The binder covered a largely hydrophobic surface on an oxidoreductase molybdopterin-binding domain-containing protein from Chlorobiaceae. This surface took in a short helix, neighbouring strands and loops, and a few charged residues around the rim. The structures and binding effects described here were all predicted by computation, with no experimental measurements behind them.

Target sequence: MRVVENENTAIVCDSGQTKHRYRTFRGVLLKDFIDSAGVDMPNPRRRGEYYVLVRSTDDYNVIFAYNELYYGPAGEHTWVVFETDGEPLGENGPFLLLTAGDRVTGPRYVKCVNAVEVSKVAVPAP

Starting minibinder, 77 residues: QRARFSAEDGRGRLASFLAYVAELARRVEGGEISSEALEFALLFLLEKLREHRRGRAFSDSDYEADFRRAYEEARRQ

The predicted pose of the binder on its target:
């Protein structure tokens, strides 16, 4: 919904090395995108059983717990991005998923994003 | 078992939604995707989704012509 601009975001691998750094980027918060599209959640008491799946055309996919985005700090630090360093994304586009909240940011860095899905996990009856 | 965006099947529509945003941006710029067109297309179509949830009619065929007109008007300003 609201476009934001941010600075100095690093993609950090599990060894602690920075693999990539963006000086600036423009996008929208993932949770704002979801709020604008709407979520079908008939029983809100079950929100802890929902996850957000971010999919890409190169089949690299990640998830976020719904509560992680809505009740934790990740919701203020996860973006669907359409511009980096003042330029179109080119071969990484048209959308990119960035987060700044992870200690190691590379595993939830997603290029070529083509879908965002919200789903409830199947929980067996007691 | 799965939550969905939108009034029908949010997952299906949302998967097509981001692809459609990119396609609109590509068409209005003549093949290449500028970040300006992509931003405008994203915001334009998100507002159309919000209008749909408020009971307004939703038609994919109207979006390309309406988008092109709105985008060209915005660029003149």
């Amino acid at each position: 919904m609201r476009v934001v601009e941010n600075e100095n975001t690093a993609i950090v691998c599990d060894s602690g090395q920075t693999k990539h750094r963006y000086r600036t980027f423009r996008g929208v918060l993932l949770k704002d995108f979801i709020d604008s599209a709407g979520v079908d959640m008939p029983n809100p008491r079950r929100r802890g059983e929902y996850y957000v799946l971010v999919r890409s055309t190169d089949d690299y996919n990640v998830i976020f717990a719904y509560n992680e985005l809505y009740y934790g700090p990740a919701g203020e630090h996860t973006w669907v991005v359409f511009e980096t360093d003042g330029e179109p994304l080119g071969e990484n586009g048209p959308f990119l998923l960035l987060t700044a909240g992870d200690r190691v940011t590379g595993p939830r860095y997603v290029k070529c994003v083509n879908a965002v899905e919200v789903s409830k996990v199947a929980v067996p009856a007691p | 078992q799965r939550a969905r965006f939108s009034a029908e099947d949010g997952r299906g529509r949302l998967a097509s939604f981001l692809a459609y945003v990119a396609e609109l941006a590509r068409r209005v710029e003549g093949g290449e995707i500028s970040s300006e067109a992509l931003e405008f297309a994203l915001l334009f179509l998100l507002e159309k989704l919000r209008e749909h949830r408020r009971g307004r009619a939703f038609s994919d065929s109207d979006y390309e012509a309406d988008f092109r007109r709105a985008y060209e008007e915005a660029r003149r300003q």

At the start, the binder's second and third helices lay against target Phe33, Phe82, Pro94 and Phe95, while its N-terminal stretch reached target Val116 to Ser119. Each mutant was compared with the incumbent, the best design up to that point.

## Mutant 1

S35L+R53L came out far behind the starting design in the prediction. The model could not place it reliably on the target. Binder Ser35, in the third helix, had hydrogen-bonded to target Glu83, whereas Arg53 had only grazed target Asp35 and Ser36. Leucine cannot make that side-chain hydrogen bond, a plausible cost, although the two mutations were not separated.

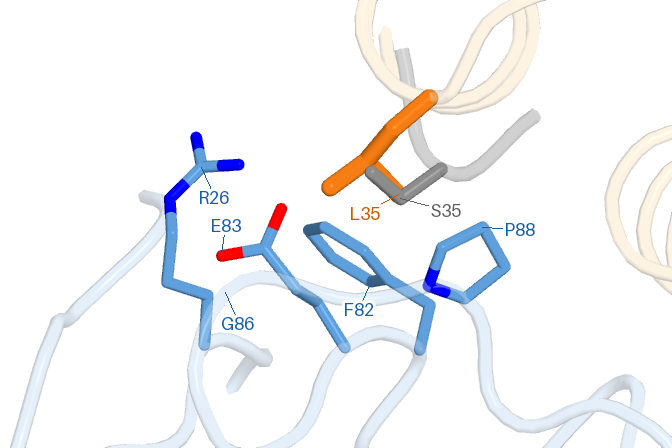
S35L laid onto the earlier pose near target Arg26, Phe82 and Glu83, with the old side chain gray, the new one orange and target residues blue. Here and below, any dashes link polar atoms that lie close in one sampled model; some don't hold up in repeat predictions, and the text doesn't count them.

## Mutant 2

With S16D+R53N, predicted binding was improved, and both mutations were carried forward. Binder position 16, in a loop, had no stable target contact before or after. In the third helix, Asn53 replaced the glancing arginine and hydrogen-bonded to the backbone of target Ala37. A short amide suits an exposed backbone group at the end of a target helix, so this bond may have contributed.

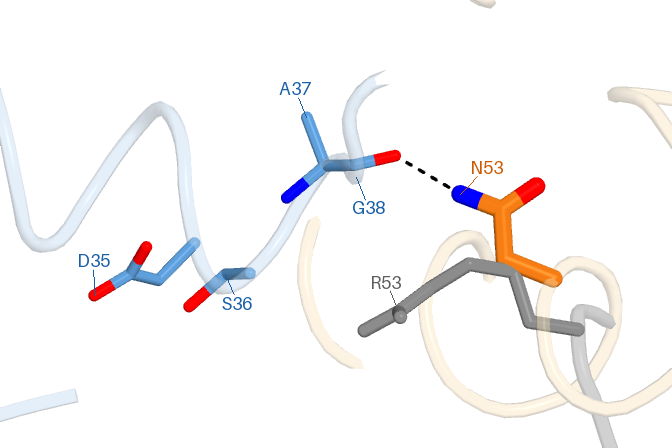
R53N beside target Asp35, Ser36, Ala37 and Gly38.

## Mutant 3

L38Q+E39A was much less likely to bind, by the model. No dependable binding position emerged. In the binder's third helix, Leu38 had rested on target Phe82, Pro94 and Phe95, while Glu39 had lain against target Val3 and Phe82 and formed a salt bridge with target Arg26. The pair put a polar group by a nonpolar patch and removed a charge pairing, and either could have mattered.

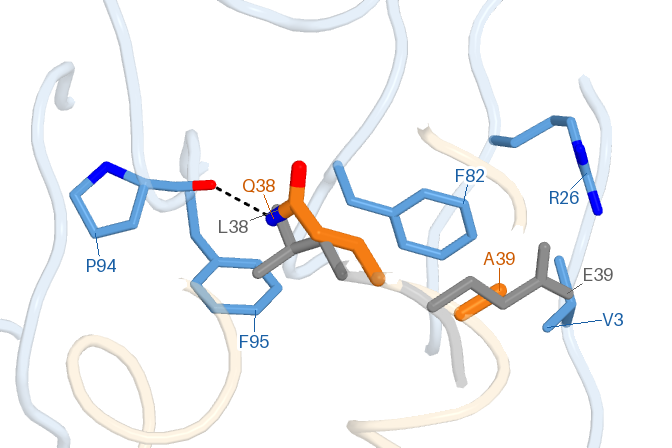
L38Q+E39A with target Val3, Arg26, Phe82, Pro94 and Phe95.

## Mutant 4

A3I+V21L reduced predicted binding sharply. Binder Ala3, in the N-terminal loop, had no lasting target contact in the incumbent, but Val21 in the second helix had touched target Phe95. The longer leucine may have fitted poorly there, though the mutant's placement was too uncertain to show it.

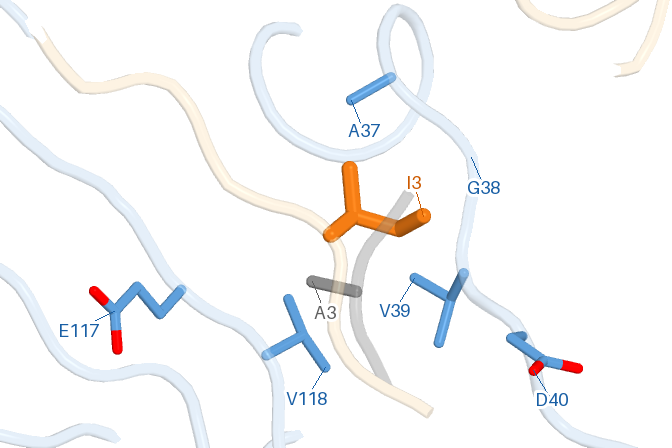
A3I near target Ala37 to Asp40, Glu117 and Val118.

## Mutant 5

The prediction put A19L+L42A well behind the incumbent. It gave no trustworthy complex. Binder Ala19, in the second helix, had shared a backbone hydrogen bond with target Asn114, and Leu42, in the third, had sat among target Val28, Phe33 and Phe82. Alanine at 42 would leave that hydrophobic hollow underfilled, while leucine at 19 might crowd the close approach of the backbones.

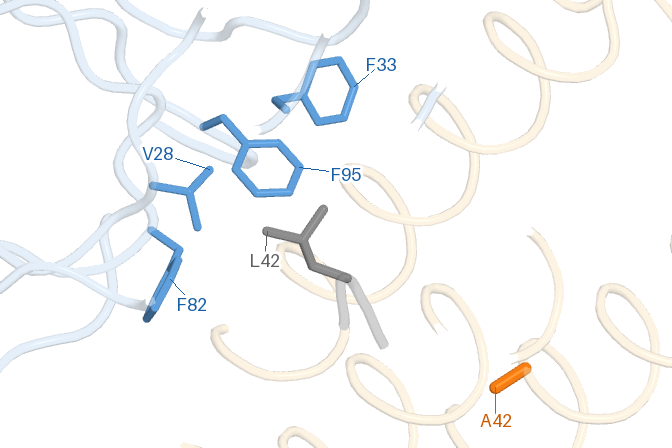
L42A laid onto the earlier pose, with target Val28, Phe33, Phe82 and Phe95.

## Mutant 6

For L38A+R50K, predicted binding was greatly reduced. The model settled on no clear arrangement. Alanine shortened the binder side chain that had met target Phe82, Pro94 and Phe95. Further along the same helix, lysine kept the charge of Arg50, which had leaned on target Ser36, but lacked its broad guanidinium group. The loss could not be assigned to either mutation alone.

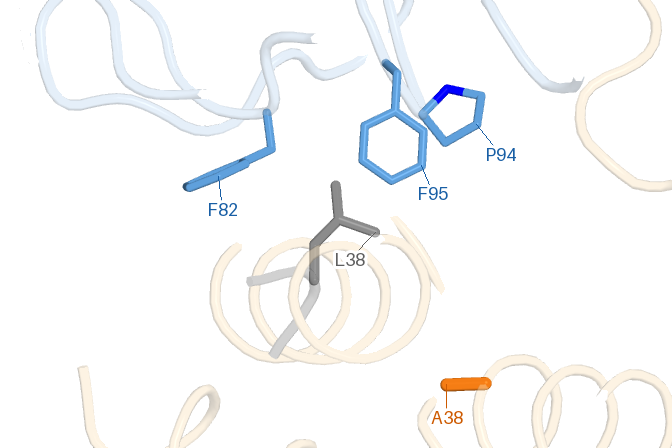
L38A laid onto the earlier pose, facing target Phe82, Pro94 and Phe95.

## Mutant 7

E39A+L43F came out far behind in the prediction. Its position on the target was unresolved. Binder Glu39 again lost the charge that paired with target Arg26, and Leu43, a helical turn away against target Met1 and Val3, became a bulkier ring. Sharing E39A with mutant 3 cast suspicion on the missing glutamate, without clearing the phenylalanine.

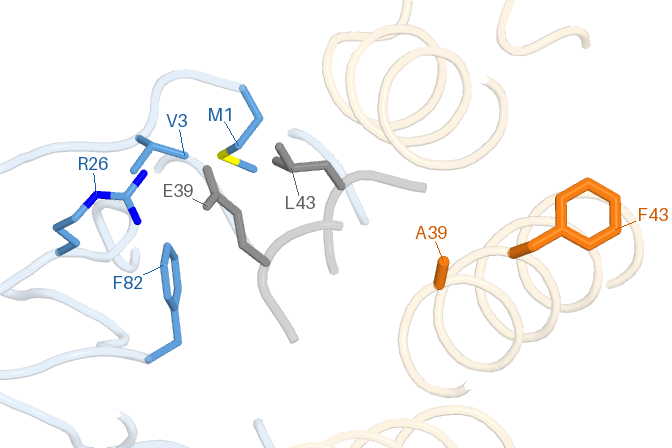
E39A+L43F laid onto the earlier pose, with target Met1, Val3, Arg26 and Phe82.

## Mutant 8

R2P+F17L was more likely to bind, by the model, and became the incumbent. Binder Arg2 had only brushed target Asp40 and Val118, and proline made no persistent contact. In the second helix, Leu17 kept the contact with target Phe33 that phenylalanine had made, while binder Leu18 gained target Val80 and lost Ala115. The smaller side chain may have let the helix settle differently, but the contacts gave no clear cause.

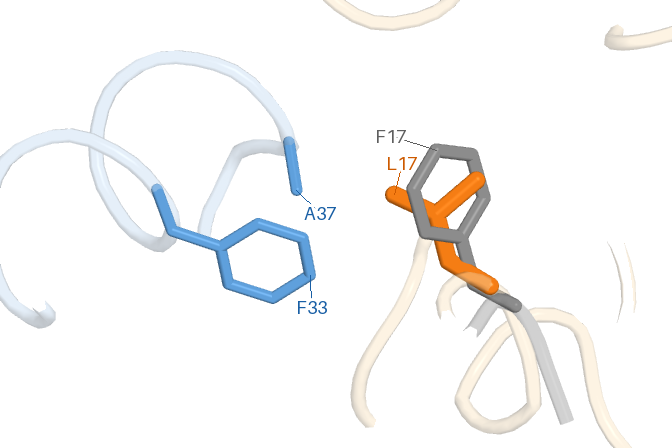
F17L next to target Phe33 and Ala37.

## Mutant 9

Predicted binding fell steeply with A7L+V21K. No credible complex was obtained. Binder Ala7, in the first helix, had made no regular target contact. Lysine at 21 introduced a long, charged side chain where valine had met target Phe95. Together with mutant 4, this suggested that position 21 disfavored longer side chains, though both mutants carried a second mutation.

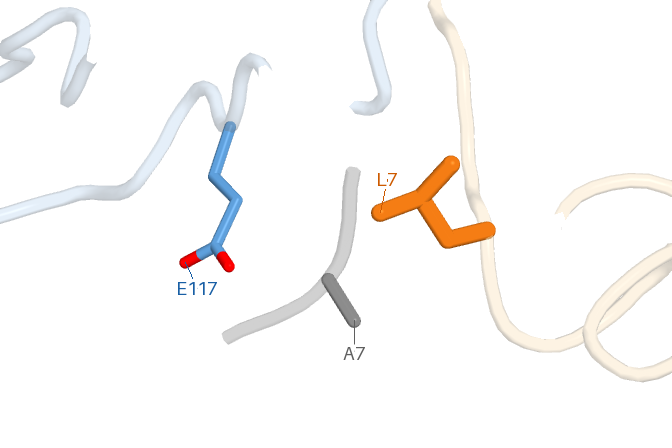
A7L laid onto the earlier pose, near target Glu117.

## Mutant 10

A22T+R50Q came out behind in the prediction. Binder Thr22, in the second helix, touched target Pro94 as alanine had. Gln50 still lay against target Ser36 but lacked the hydrogen bond that Arg50 made to it in the incumbent. Binder Leu38 picked up target Pro94, while Ala19 lost its backbone bond to target Asn114. The lost hydrogen bonds probably outweighed the added packing.

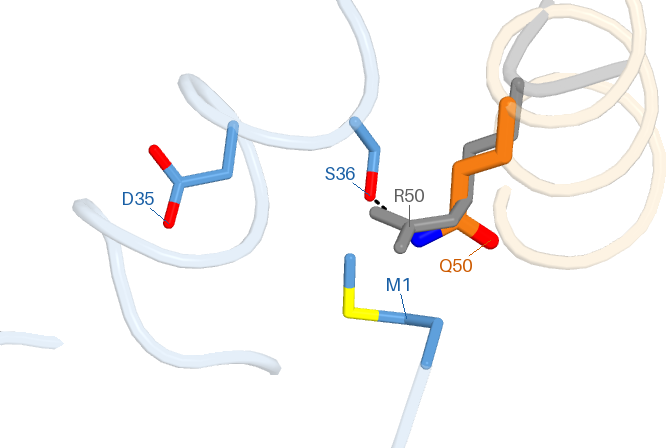
R50Q with target Met1, Asp35 and Ser36.

## Mutant 11

R4K+L46S was less likely to bind, by the model. Neither residue at binder loop position 4 engaged the target. Leu46, in the third helix, had covered target Met1, Phe33 and Ser36, whereas serine offered only a hydrogen bond to Ser36. Binder Leu18 and Leu42 gained contacts with target Ala115 and Met1, respectively, but these apparently did not replace the leucine's hydrophobic coverage.

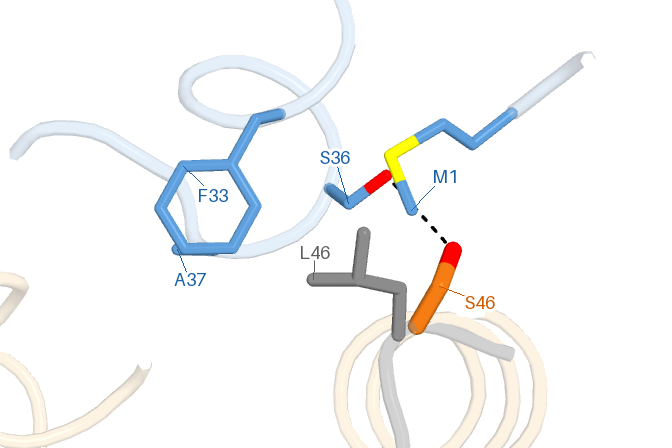
L46S with target Met1, Phe33, Ser36 and Ala37.

## Mutant 12

With L38F+E39K, predicted binding was heavily reduced. The model found no convincing placement. Phenylalanine added bulk where binder Leu38 had met target Phe82 and Phe95. Lysine reversed the charge at binder position 39, which would be expected to turn attraction to target Arg26 into repulsion.

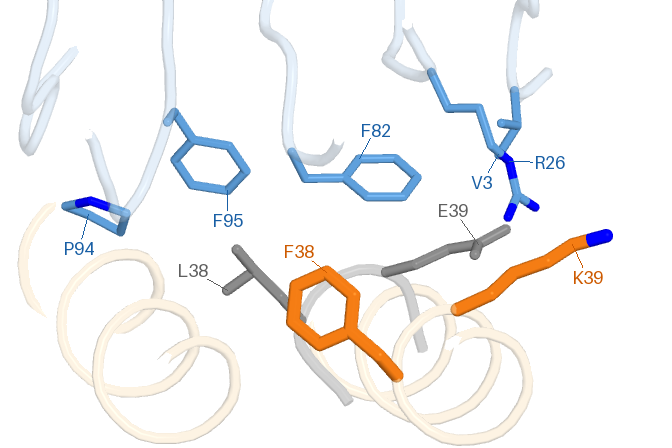
L38F+E39K with target Val3, Arg26, Phe82, Pro94 and Phe95.

## Mutant 13

G10Y+E39K finished far behind the incumbent in the prediction. It too lacked a reliable binding position. Binder Gly10, in the first helix, had no consistent target contact, though tyrosine there could have disturbed the fold. The charge reversal opposite target Arg26, shared with mutant 12, was the more economical explanation.

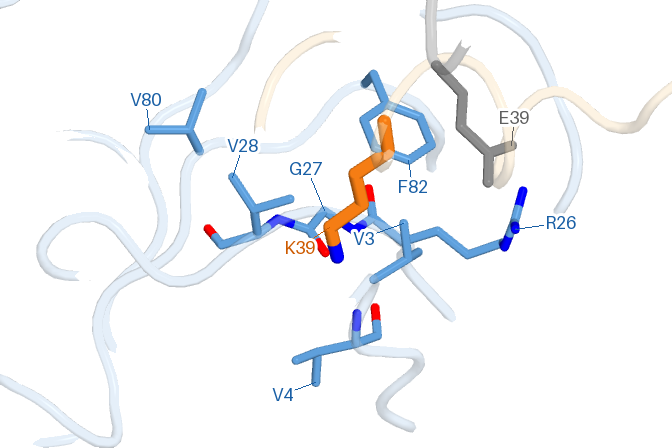
E39K laid onto the earlier pose, with target residues including Val3, Arg26, Val28 and Phe82.

## Mutant 14

A19G+V21T improved predicted binding, and both mutations were kept. Binder Gly19 retained the backbone hydrogen bond with target Asn114, while Thr21, similar to valine in size but more polar, no longer held target Phe95. Binder Leu17 lost target Phe33 and Leu18 lost target Val80. In return, the third helix gained contacts: Leu42 with target Phe95, Leu45 with target Phe33 and Leu46 with target Val28. Compact residues in the second helix may have let the third sit more snugly.

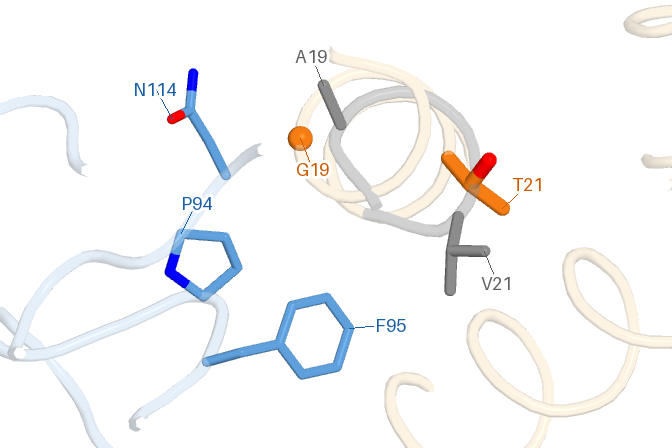
A19G+V21T with target Pro94, Phe95 and Asn114.

## Mutant 15

The model made E39M+L45F much less likely to bind. The binder adopted a different pose, with Met39 among target Val28, Val80, Phe82 and Phe95 and no salt bridge to target Arg26. Binder Phe45 lacked the contact Leu45 had made with target Phe33. Methionine's hydrophobic contacts thus came with a rearranged interface, suggesting that the glutamate had helped set the binder's orientation.

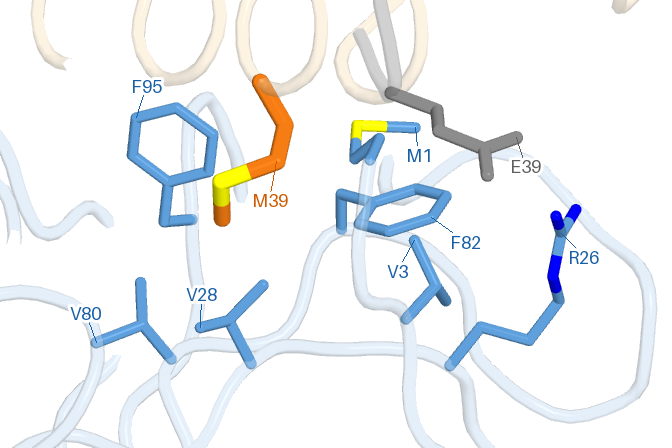
E39M with target residues including Arg26, Val28, Val80, Phe82 and Phe95.

## Mutant 16

A15S+A22V left predicted binding greatly reduced. In the binder's short strand, Ala15 had made a backbone hydrogen bond with target Val116, whereas serine rested against target Glu117 instead. Binder Val22 kept alanine's contacts with target Pro94 and Phe95, but Gly19 lost its backbone bond to target Asn114. That bond had also vanished in the mutant carrying A22T, so a branched side chain at 22 may have held the backbones apart.

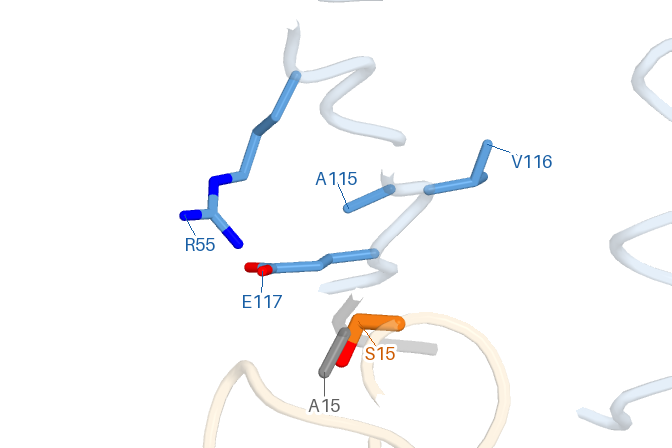
A15S with target Arg55, Ala115, Val116 and Glu117.

## Mutant 17

I33P+L38A came out ahead in the prediction and replaced the incumbent. In the binder loop before the third helix, Ile33 had scarcely reached target Pro88, while proline settled against target Pro94. Binder Ala38 only skimmed target Phe82, Pro94 and Phe95, where leucine had made firm contact. Binder Arg26 gained a hydrogen bond to the backbone of target Gly93, binder Glu32 met target Gly90, and binder Leu42 reached target Val80.

Proline and the smaller residue at 38 may together have let the loop approach the target. L38A had also been part of mutant 6, which fell far behind in the prediction, so its effect seemed to depend on the accompanying mutation or on the intervening changes.

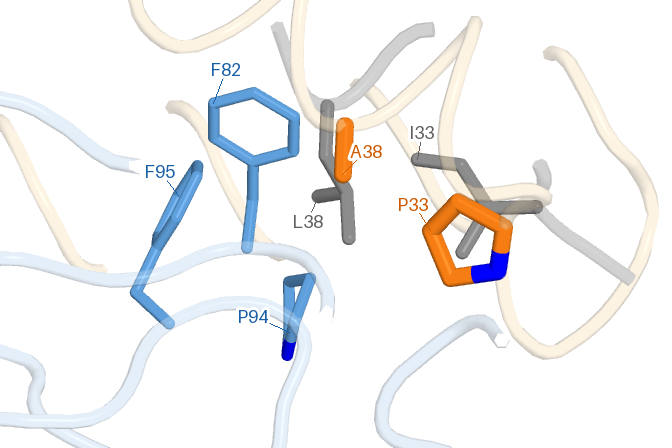
I33P+L38A with target Phe82, Pro94 and Phe95.

## Mutant 18

Y20E+D60L was far less likely to bind, by the model. Neither binder position, in the second and fourth helices respectively, held the target before or after, yet the pose shifted. Binder Ala15, Thr21 and Ser35 gained contacts with target Glu117, Phe95 and Pro88, respectively. Binder Leu42 lost target Val80, Leu49 lost target Phe33, and Arg50 lost its backbone bond to target Ser36. Direct contacts did not explain the shift, which may have arisen within the binder's fold.

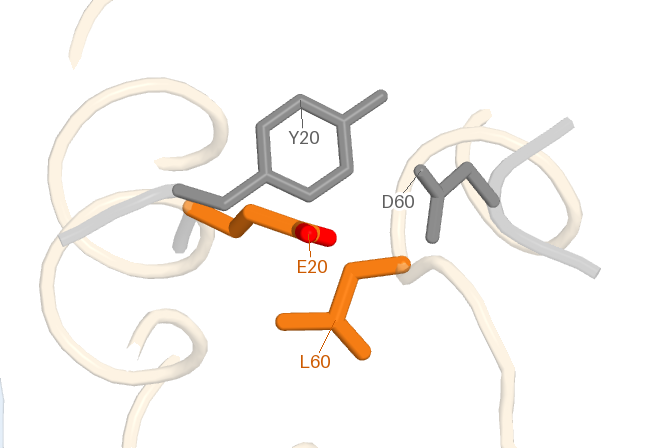
Y20E+D60L, with no target residue near enough to be drawn.

## The final design and its interface

Mutant 17 was the best design overall, carrying R2P+S16D+F17L+A19G+V21T+I33P+L38A+R53N. It came out far ahead of the start in the prediction, with a confidently modelled interface.

Final sequence: QPARFSAEDGRGRLADLLGYTAELARRVEGGEPSSEAAEFALLFLLEKLREHNRGRAFSDSDYEADFRRAYEEARRQ

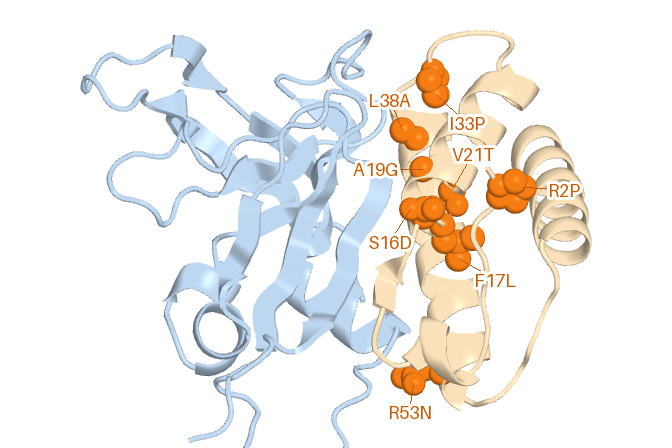
The whole final complex, with the target pale blue, the binder pale orange and side chains that differ from the start as orange spheres.

The predictions favored a leucine-rich face over the target's hydrophobic patch. Binder Leu14, Leu18, Leu42, Leu45, Leu46 and Leu49 all met target Phe33, with Leu42 also reaching Val28, Val80, Phe82 and Phe95. Mutants with a small residue at 42 or 46, or phenylalanine at 43 or 45, fell behind.

At the rim, they favored matched polar groups, above all binder Glu39 opposite target Arg26, since every mutant replacing it fell far behind. The final model also paired binder Ser35 with target Glu83, binder Arg50 with target Ser36 and binder Arg26 with the backbone of target Gly93. Binder Arg13 and Asp16 formed salt bridges with target Glu117 and Arg55, and Asn53 rested on target Ala37.

Where the chains ran close, the predictions favored compact binder residues: glycine at 19, bonded through its backbone to target Asn114, threonine at 21, alanine at 22, and alanine at 38 together with proline at 33. They argued against added bulk at 19, 21 and 22, against neutral or positive side chains at 39, and against assuming that positions away from the interface were free to change. Because mutations came in pairs, these preferences remained inferences about individual residues.